Engineer: The target is a protein kinase domain-containing protein from Coemansia guatemalensis.

Target sequence: MENTRELIEADILRRVTSHFGQDFVLLDKVYELENIKFGHINRVVHKAQDGDGKIVAIKIIDTMCGRKHRQLALLNNVMNELHTLDLVKDKTSIPVTNILKVVIDDQYIFQVMDFIEGNRLSCVYDSLDKPTLSAIEKQLREYISQLRGVGEDGKTLIHGDLGTYNIMVNGDKVSALIDWEVSREGEEGEELEIVSARAWGDNHKEFIANILR

Starting minibinder: MRRSDRRRRIRREILEQLFKVAWRFLKDLLEEIKEEEKESRENGGGGSKFQEIWEILKELFNFAENAKKKGDKQLRFALWYILYKAEELSFLI

In silico complex, binder last:
Amino acid sequence: MENTRELIEADILRRVTSHFGQDFVLLDKVYELENIKFGHINRVVHKAQDGDGKIVAIKIIDTMCGRKHRQLALLNNVMNELHTLDLVKDKTSIPVTNILKVVIDDQYIFQVMDFIEGNRLSCVYDSLDKPTLSAIEKQLREYISQLRGVGEDGKTLIHGDLGTYNIMVNGDKVSALIDWEVSREGEEGEELEIVSARAWGDNHKEFIANILR
Amino acid sequence: MRRSDRRRRIRREILEQLFKVAWRFLKDLLEEIKEEEKESRENGGGGSKFQEIWEILKELFNFAENAKKKGDKQLRFALWYILYKAEELSFLI
């Protein structure tokens, strides 16, 4: 039995209750990234119910896993995502979440946000029929085209980590583009360069690359 | 209008939380550098610019506190600069 994981999860729950109150209830885990080397939960996202009964998502990010400068990068990522979400909402019709509250303690960043219905495209890609995938592709082409000119001086907003794992879908609809924390301004072709240079196994990166072309 | 005001209020509150945390982390990092520099000097090492950097960052803190009254853009810039300097300093350890 994995006592270390149980202790970590109990500590997370204790901290959630301390920060958000006893009426804030963690529901299903919807995403988890484990750091195998240290036995830590690097990132986890839960569906949750807040104290008013509203369904939300809470992203919990371990800040102590890794080197000390990682903590600073994570804080910058929160700031960057907050700014970018506002920019996208103000300048485009791309569906994105709202960050509702951020709490940072000595171990974790707790980021409460609107819950997005659906699944990550990466998880359902192989089960979607062709008409559904075509509808999603058409929506993505439109949304990505809207990122041109969003930045200062007519520059393009680069998502920075665009892949099927950061696209939420619900049926044949794109329900959100998520995880804007490494976004930046750049030139139109830079997103495709980032996707094309990605060394790790993104099984569906060609789908994204074709949309960016 | 009420929704855009609420979004702006939430954004400001989060930025202020980030600033407070970033400043606390920066102070802790500078204390670690200070202790490491003290040990180096006792072993014949050269001095450091710790105190100079600390004074600059205290002035940035005061600027950022005033920036809270001016708008999110100034506060975000101040926060970015604090994080940038903290990252620079973290590579000294």
């Amino acid at each position: 039995m994995e006592n270390t994981r149980e202790l970590i999860e109990a500590d997370i729950l204790r901290r959630v209750t301390s920060h958000f109150g006893q009426d804030f209830v963690l529901l299903d885990k919807v995403y988890e990234l484990e750091n195998i080397k240290f036995g830590h939960i690097n990132r986890v996202v839960h569906k949750a119910q807040d104290g008013d009964g509203k369904i939300v998502a809470i992203k919990i990010i371990d800040t102590m896993c890794g080197r000390k400068h990682r903590q600073l990068a994570l804080l910058n990522n929160v700031m960057n995502e907050l700014h970018t979400l506002d920019l996208v909402k103000d300048k485009t019709s791309i569906p994105v979440t709202n960050i509702l509250k951020v709490v940072i303690d000595d171990q974790y960043i707790f980021q409460v946000m609107d819950f997005i219905e659906g699944n990550r495209l990466s998880c359902v890609y192989d089960s979607l029929d062709k008409p559904t995938l075509s509808a999603i592709e058409k929506q993505l082409r439109e949304y990505i085209s809207q990122l041109r000119g969003v930045g200062e001086d007519g520059k393009t907003l680069i998502h920075g980590d665009l892949g099927t794992y950061n696209i939420m879908v619900n049926g044949d609809k794109v329900s959100a583009l998520i995880d804007w924390e490494v976004s930046r301004e750049g030139e139109e072709g830079e997103e495709l360069e980032i996707v094309s240079a990605r060394a790790w196994g993104d099984n569906h990166k060609e789908f994204i690359a074709n949309i960016l072309r | 209008m009420r929704r855009s005001d609420r979004r702006r209020r939430i954004r400001r509150e989060i930025l202020e939380q980030l600033f407070k945390v970033a400043w606390r982390f920066l102070k802790d990092l500078l204390e670690e550098i200070k202790e490491e520099e003290k040990e180096s000097r006792e072993n014949g090492g050269g001095g450091s610019k710790f105190q100079e950097i600390w004074e600059i960052l205290k002035e940035l803190f005061n600027f950022a506190e005033n920036a809270k009254k001016k708008g999110d853009k100034q506060l975000r810039f101040a926060l970015w600069y604090i994080l940038y300097k903290a990252e620079e300093l973290s590579f000294l350890i």

Analyst: Every structure and binding outcome discussed here is a computational prediction, not a measurement.

Engineer: The first trial is V21M, in the binder's first helix. How does it fare?

Analyst: It ranks worse. V21 sits against the target's L75 and I104, whereas the methionine variant has no reliably modelled pose. The longer side chain may fit poorly between those hydrophobic residues. The starting design remains the parent sequence.

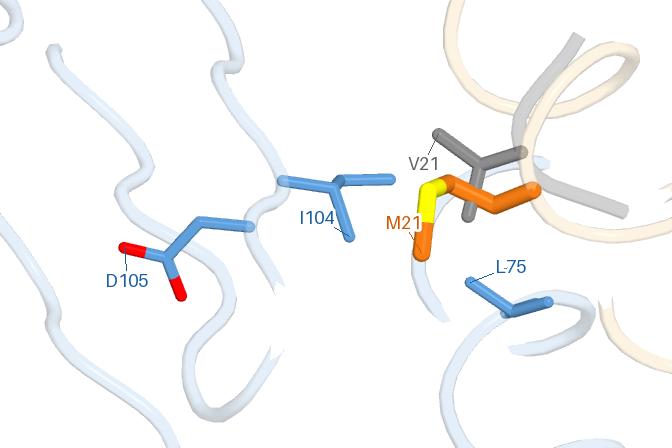
V21M near target L75, I104 and D105, with the old side chain gray, the new one orange and target residues blue. Each close-up shows one of several predicted models, with close polar atoms joined by dashes; the text follows the consensus of the predictions, so the two can differ.

Engineer: What about A67L in the second helix together with Y84K in the third?

Analyst: The pair brings a large predicted gain and enters the parent sequence. A67 has no consistent contact, but leucine reaches the target's M79, and binder I56 now meets target H69. Position 84 has no lasting contact as either residue. Added hydrophobic packing on M79 is a plausible cause, though neither swap is tried alone.

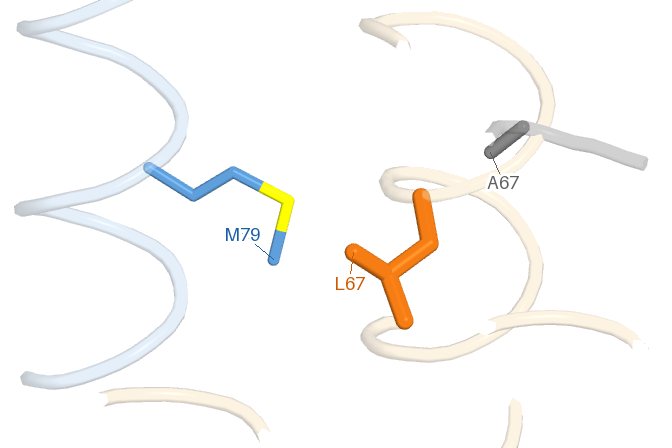
A67L beside target M79, with the old binder laid onto the new pose.

Engineer: Next come R11L in the first helix and K70N in the second.

Analyst: That variant ranks far worse and cannot be placed with confidence. In the parent sequence, R11 lies against target L82 and forms a salt bridge with D86, while K70 hydrogen-bonds to target N80 and touches H83. Leucine cannot form that bridge, and asparagine has less reach than lysine. Either change could be responsible.

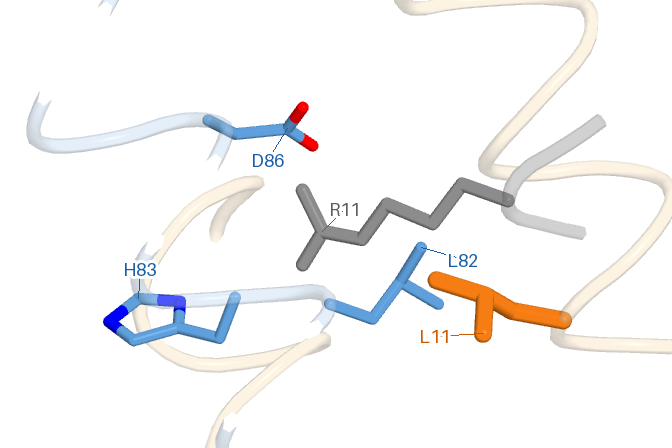
R11L laid onto the earlier pose, with target L82, H83 and D86.

Engineer: And I10N, in the first helix?

Analyst: The predicted loss is large. I10 rests on L100 in a target strand, which asparagine only grazes. A polar amide is probably a poor partner for that leucine.

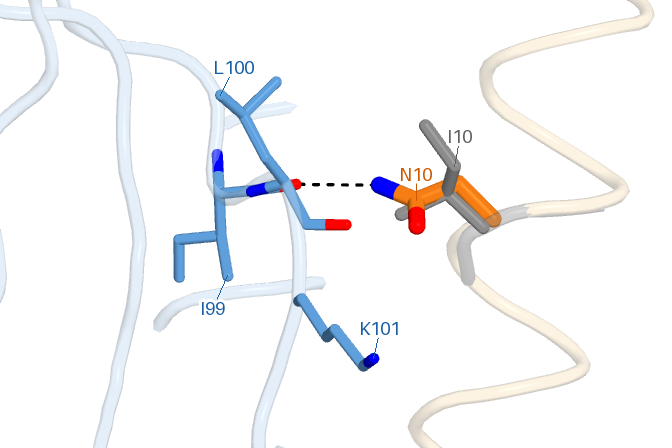
I10N with target I99, L100 and K101.

Engineer: What does F25V do, farther along that helix?

Analyst: It ranks better, so the parent sequence takes it. Phenylalanine touches the target's K68, Q71 and L72, and valine keeps K68 and L72. Elsewhere, binder I14 picks up target I99, while binder Q17 loses target I104. The smaller side chain may let the helix settle more comfortably, but the contacts give no clear explanation.

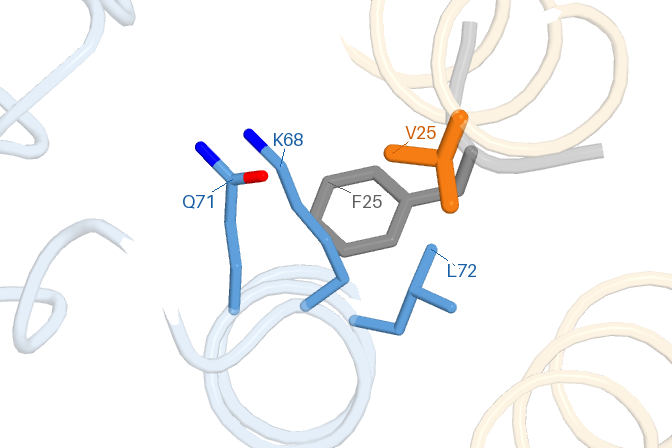
F25V with target K68, Q71 and L72.

Engineer: Back at position 21, how does V21A compare?

Analyst: It gives a predicted loss. Alanine still touches target L75 and I104, and new contacts appear, including binder Q17 and L18 with I104 and a salt bridge from binder E32 to target K68. These do not compensate, perhaps because a lone methyl group fills the space less well than valine.

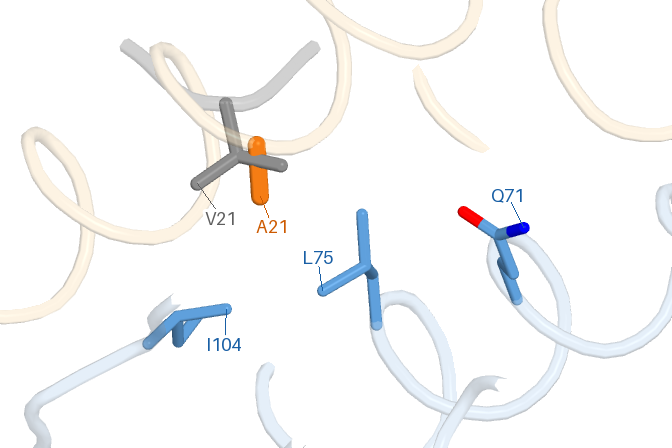
V21A with target Q71, L75 and I104.

Engineer: Suppose I14K in the first helix is paired with F63S in the second.

Analyst: The design ranks far worse, with no dependable pose. I14 nestles among target L82, I99, K101 and V102, and F63 covers target L75, N76 and M79. One swap puts a charge into a mostly hydrophobic patch, and the other removes a broad ring. Both look costly, but their effects cannot be separated.

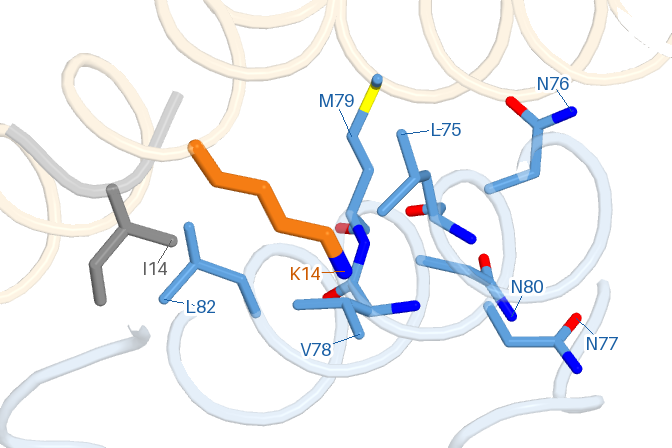
I14K laid onto the earlier pose, with target residues including L75, V78, M79 and L82.

Engineer: What happens with Q17E, in the first helix?

Analyst: There is a predicted gain, and E17 joins the parent sequence. Glutamine only brushes the target's V102 and I104. Glutamate lies along V103 and I104 and hydrogen-bonds to the I104 backbone. Its carboxylate is a good acceptor, so it probably helps anchor the helix to this strand.

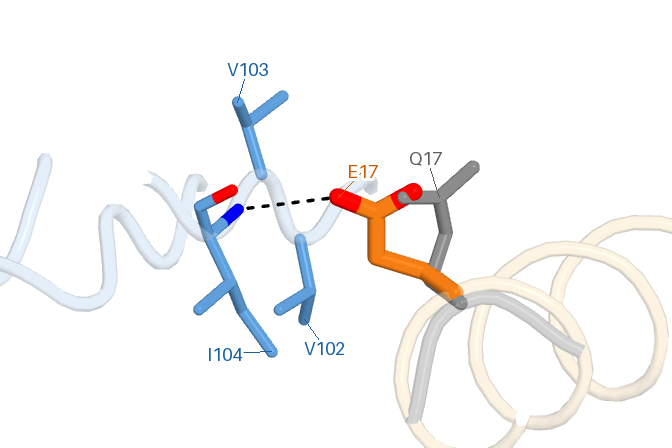
Q17E with target V102, V103 and I104.

Engineer: How about N66Y, in the second helix?

Analyst: A large predicted loss follows. N66 hydrogen-bonds to target N76 and touches M79, while tyrosine holds no stable contact. The binder repositions: R76 and L79 in its third helix meet target M79, and its E55 and I56 leave target H69 and K68. The ring may be too bulky for a spot that suits a small amide.

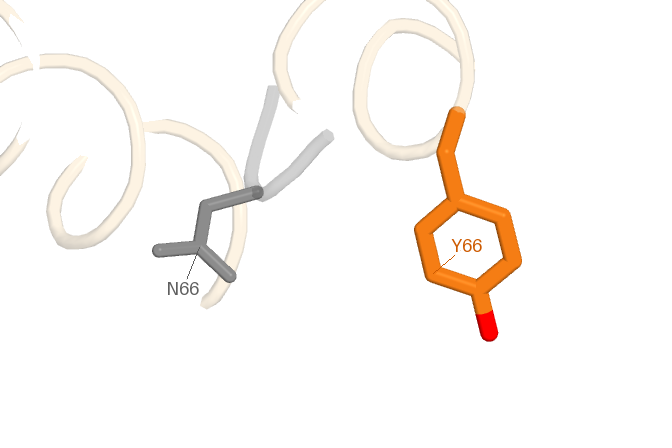
N66Y, with the old binder laid onto the new pose.

Engineer: And L79V, in the binder's third helix?

Analyst: It ranks far worse. Binder L79 has no regular contact with the target, whereas valine touches target M79 in an altered pose. Binder R76 and L83 also engage, while binder E17, E55 and I56 lose contacts. The leucine may support the binder's own helix packing, so the new contact could simply reflect a less favorable arrangement.

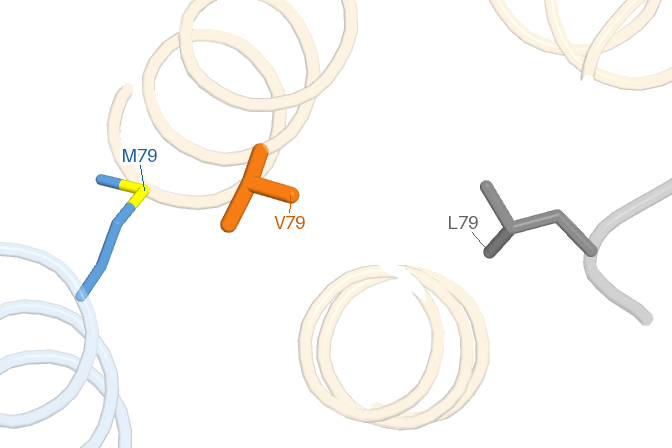
L79V beside target M79, with the old binder laid onto the new pose.

Engineer: What is the result for V21S?

Analyst: Serine ranks worse than valine. It keeps target L75 and I104 and adds a hydrogen bond to Q71, while binder V25 loses target K68. Taken with methionine and alanine, this suggests that the site prefers valine's compact hydrophobic bulk, even over an extra hydrogen bond.

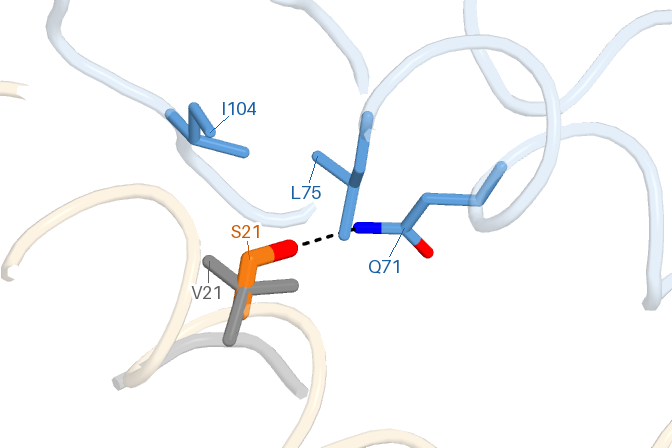
V21S with target Q71, L75 and I104.

Engineer: Then E17W?

Analyst: The prediction is a large loss. Tryptophan touches target L75, I104 and D105, but gives up glutamate's backbone hydrogen bond. The binder moves, its R11 and I14 leave target L82, and its R3 replaces R7 in the salt bridge to target D90. The large ring seems to displace the first helix.

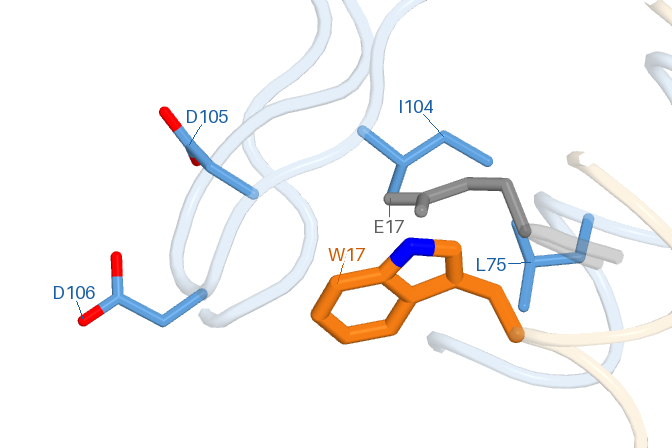
E17W with target L75, I104, D105 and D106, and the old binder laid onto the new pose.

Engineer: How do L29E and E32Y fare together, late in the first helix?

Analyst: They rank far worse. Neither position holds a consistent target contact before or after. Binder D28 and E52 gain salt bridges to target K68 and R67, while binder E17, I56 and E59 lose contacts with target V103, K68 and H69. Any effect is probably indirect, perhaps through the binder's own packing.

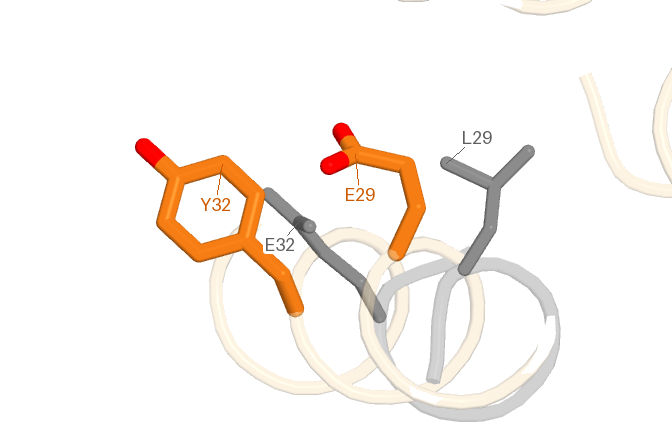
The L29E and E32Y swaps in the binder.

Engineer: What does E17F give?

Analyst: It gives a large predicted loss, and its placement on the target is uncertain. Phenylalanine's ring cannot make glutamate's hydrogen bond to the target's I104 backbone. Together with tryptophan, it suggests that aromatic bulk is no substitute for that polar anchor.

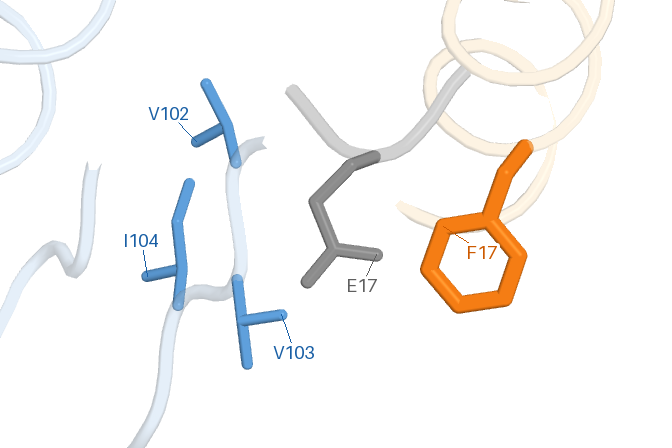
E17F laid onto the earlier pose, with target V102, V103 and I104.

Engineer: And I10V?

Analyst: That ranks worse. Valine still touches target L100, and binder L18 gains target L75. Being a carbon smaller than isoleucine, valine may cover L100 less fully, which fits the larger loss with polar asparagine.

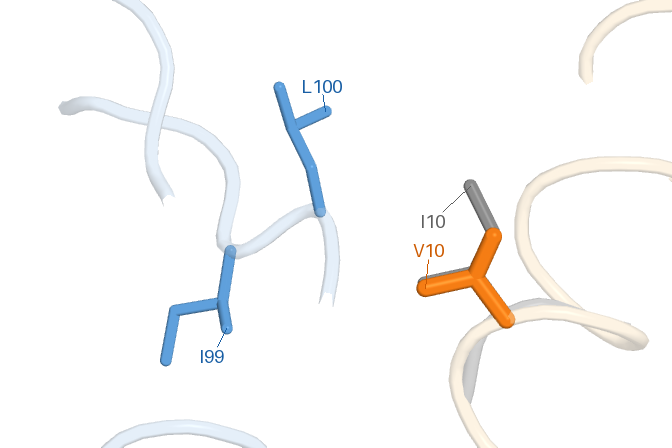
I10V with target I99 and L100.

Engineer: What if I10V is combined with E32Y?

Analyst: The ranking is about level with the parent sequence, which stays unchanged. Again V10 touches target L100 and binder L18 gains target L75, while position 32 stays off the interface. Since I10V alone ranks worse, E32Y may offset it a little, though no contact shows how.

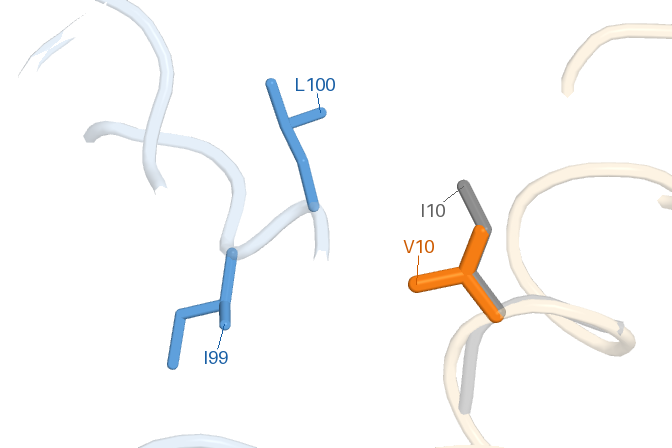
I10V, from the paired swap, with target I99 and L100.

Engineer: How does L29E do with W80Y, in the third helix?

Analyst: The pair produces a large predicted loss. E29 only skims target K68, and position 80 has no persistent target contact either way. Binder E32 gains a salt bridge to K68, but binder V25 and I56 lose that residue, and binder E55 loses target H69. Both pairs containing L29E rank far worse, making it a suspect, though it is never tried alone.

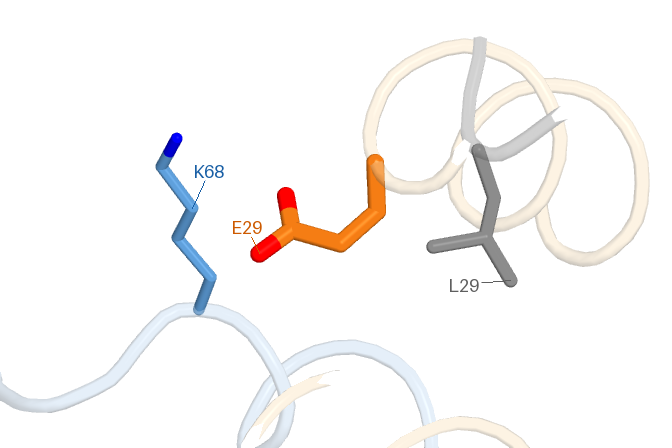
L29E near target K68.

Engineer: Which design comes out best overall?

Analyst: The parent sequence carrying Q17E, F25V, A67L and Y84K. It ranks far better than the start and has a confidently predicted interface. The starting design meets the target with its first and third helices, whereas this one uses its first and second.

Final sequence: MRRSDRRRRIRREILEELFKVAWRVLKDLLEEIKEEEKESRENGGGGSKFQEIWEILKELFNFAENLKKKGDKQLRFALWYILKKAEELSFLI

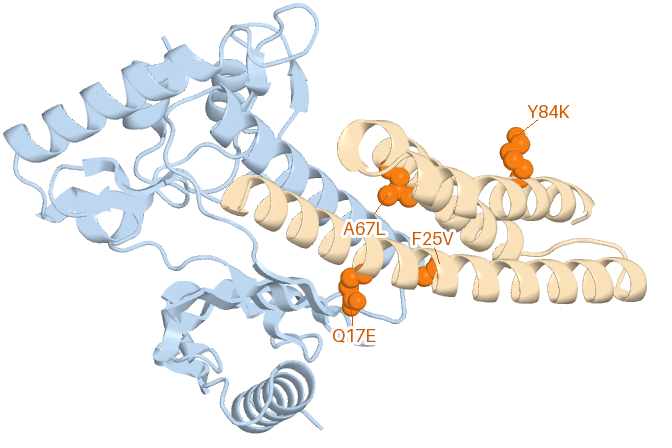
The final complex, with the target pale blue, the binder pale orange and side chains that differ from the start as orange spheres.

Engineer: So what does this target want from a binder?

Analyst: The predictions favor well-fitted hydrophobic side chains along the target's helical L72, L75, V78, M79 and L82, and the neighboring I99, L100, V102 and I104. The binder's first helix supplies I10, I14, L15, L18, V21 and V25, and its second supplies L60, F63 and L67. Size matters: isoleucine is favored at 10, and valine at 21 and 25.

Around that core, the modelled interface has specific polar partners. Binder E17 bonds to the target's I104 backbone, R7 and R11 pair with the acidic patch at target D86 and D90, and N66 and K70 bond to target N76 and N80. Of these, only positions 17 and 66 are probed by single swaps.

The predictions argue against aromatic rings at binder positions 17 and 66, and against small polar residues at 10 and 21. They also favor keeping the binder's L79, and probably L29, even though neither steadily touches the target.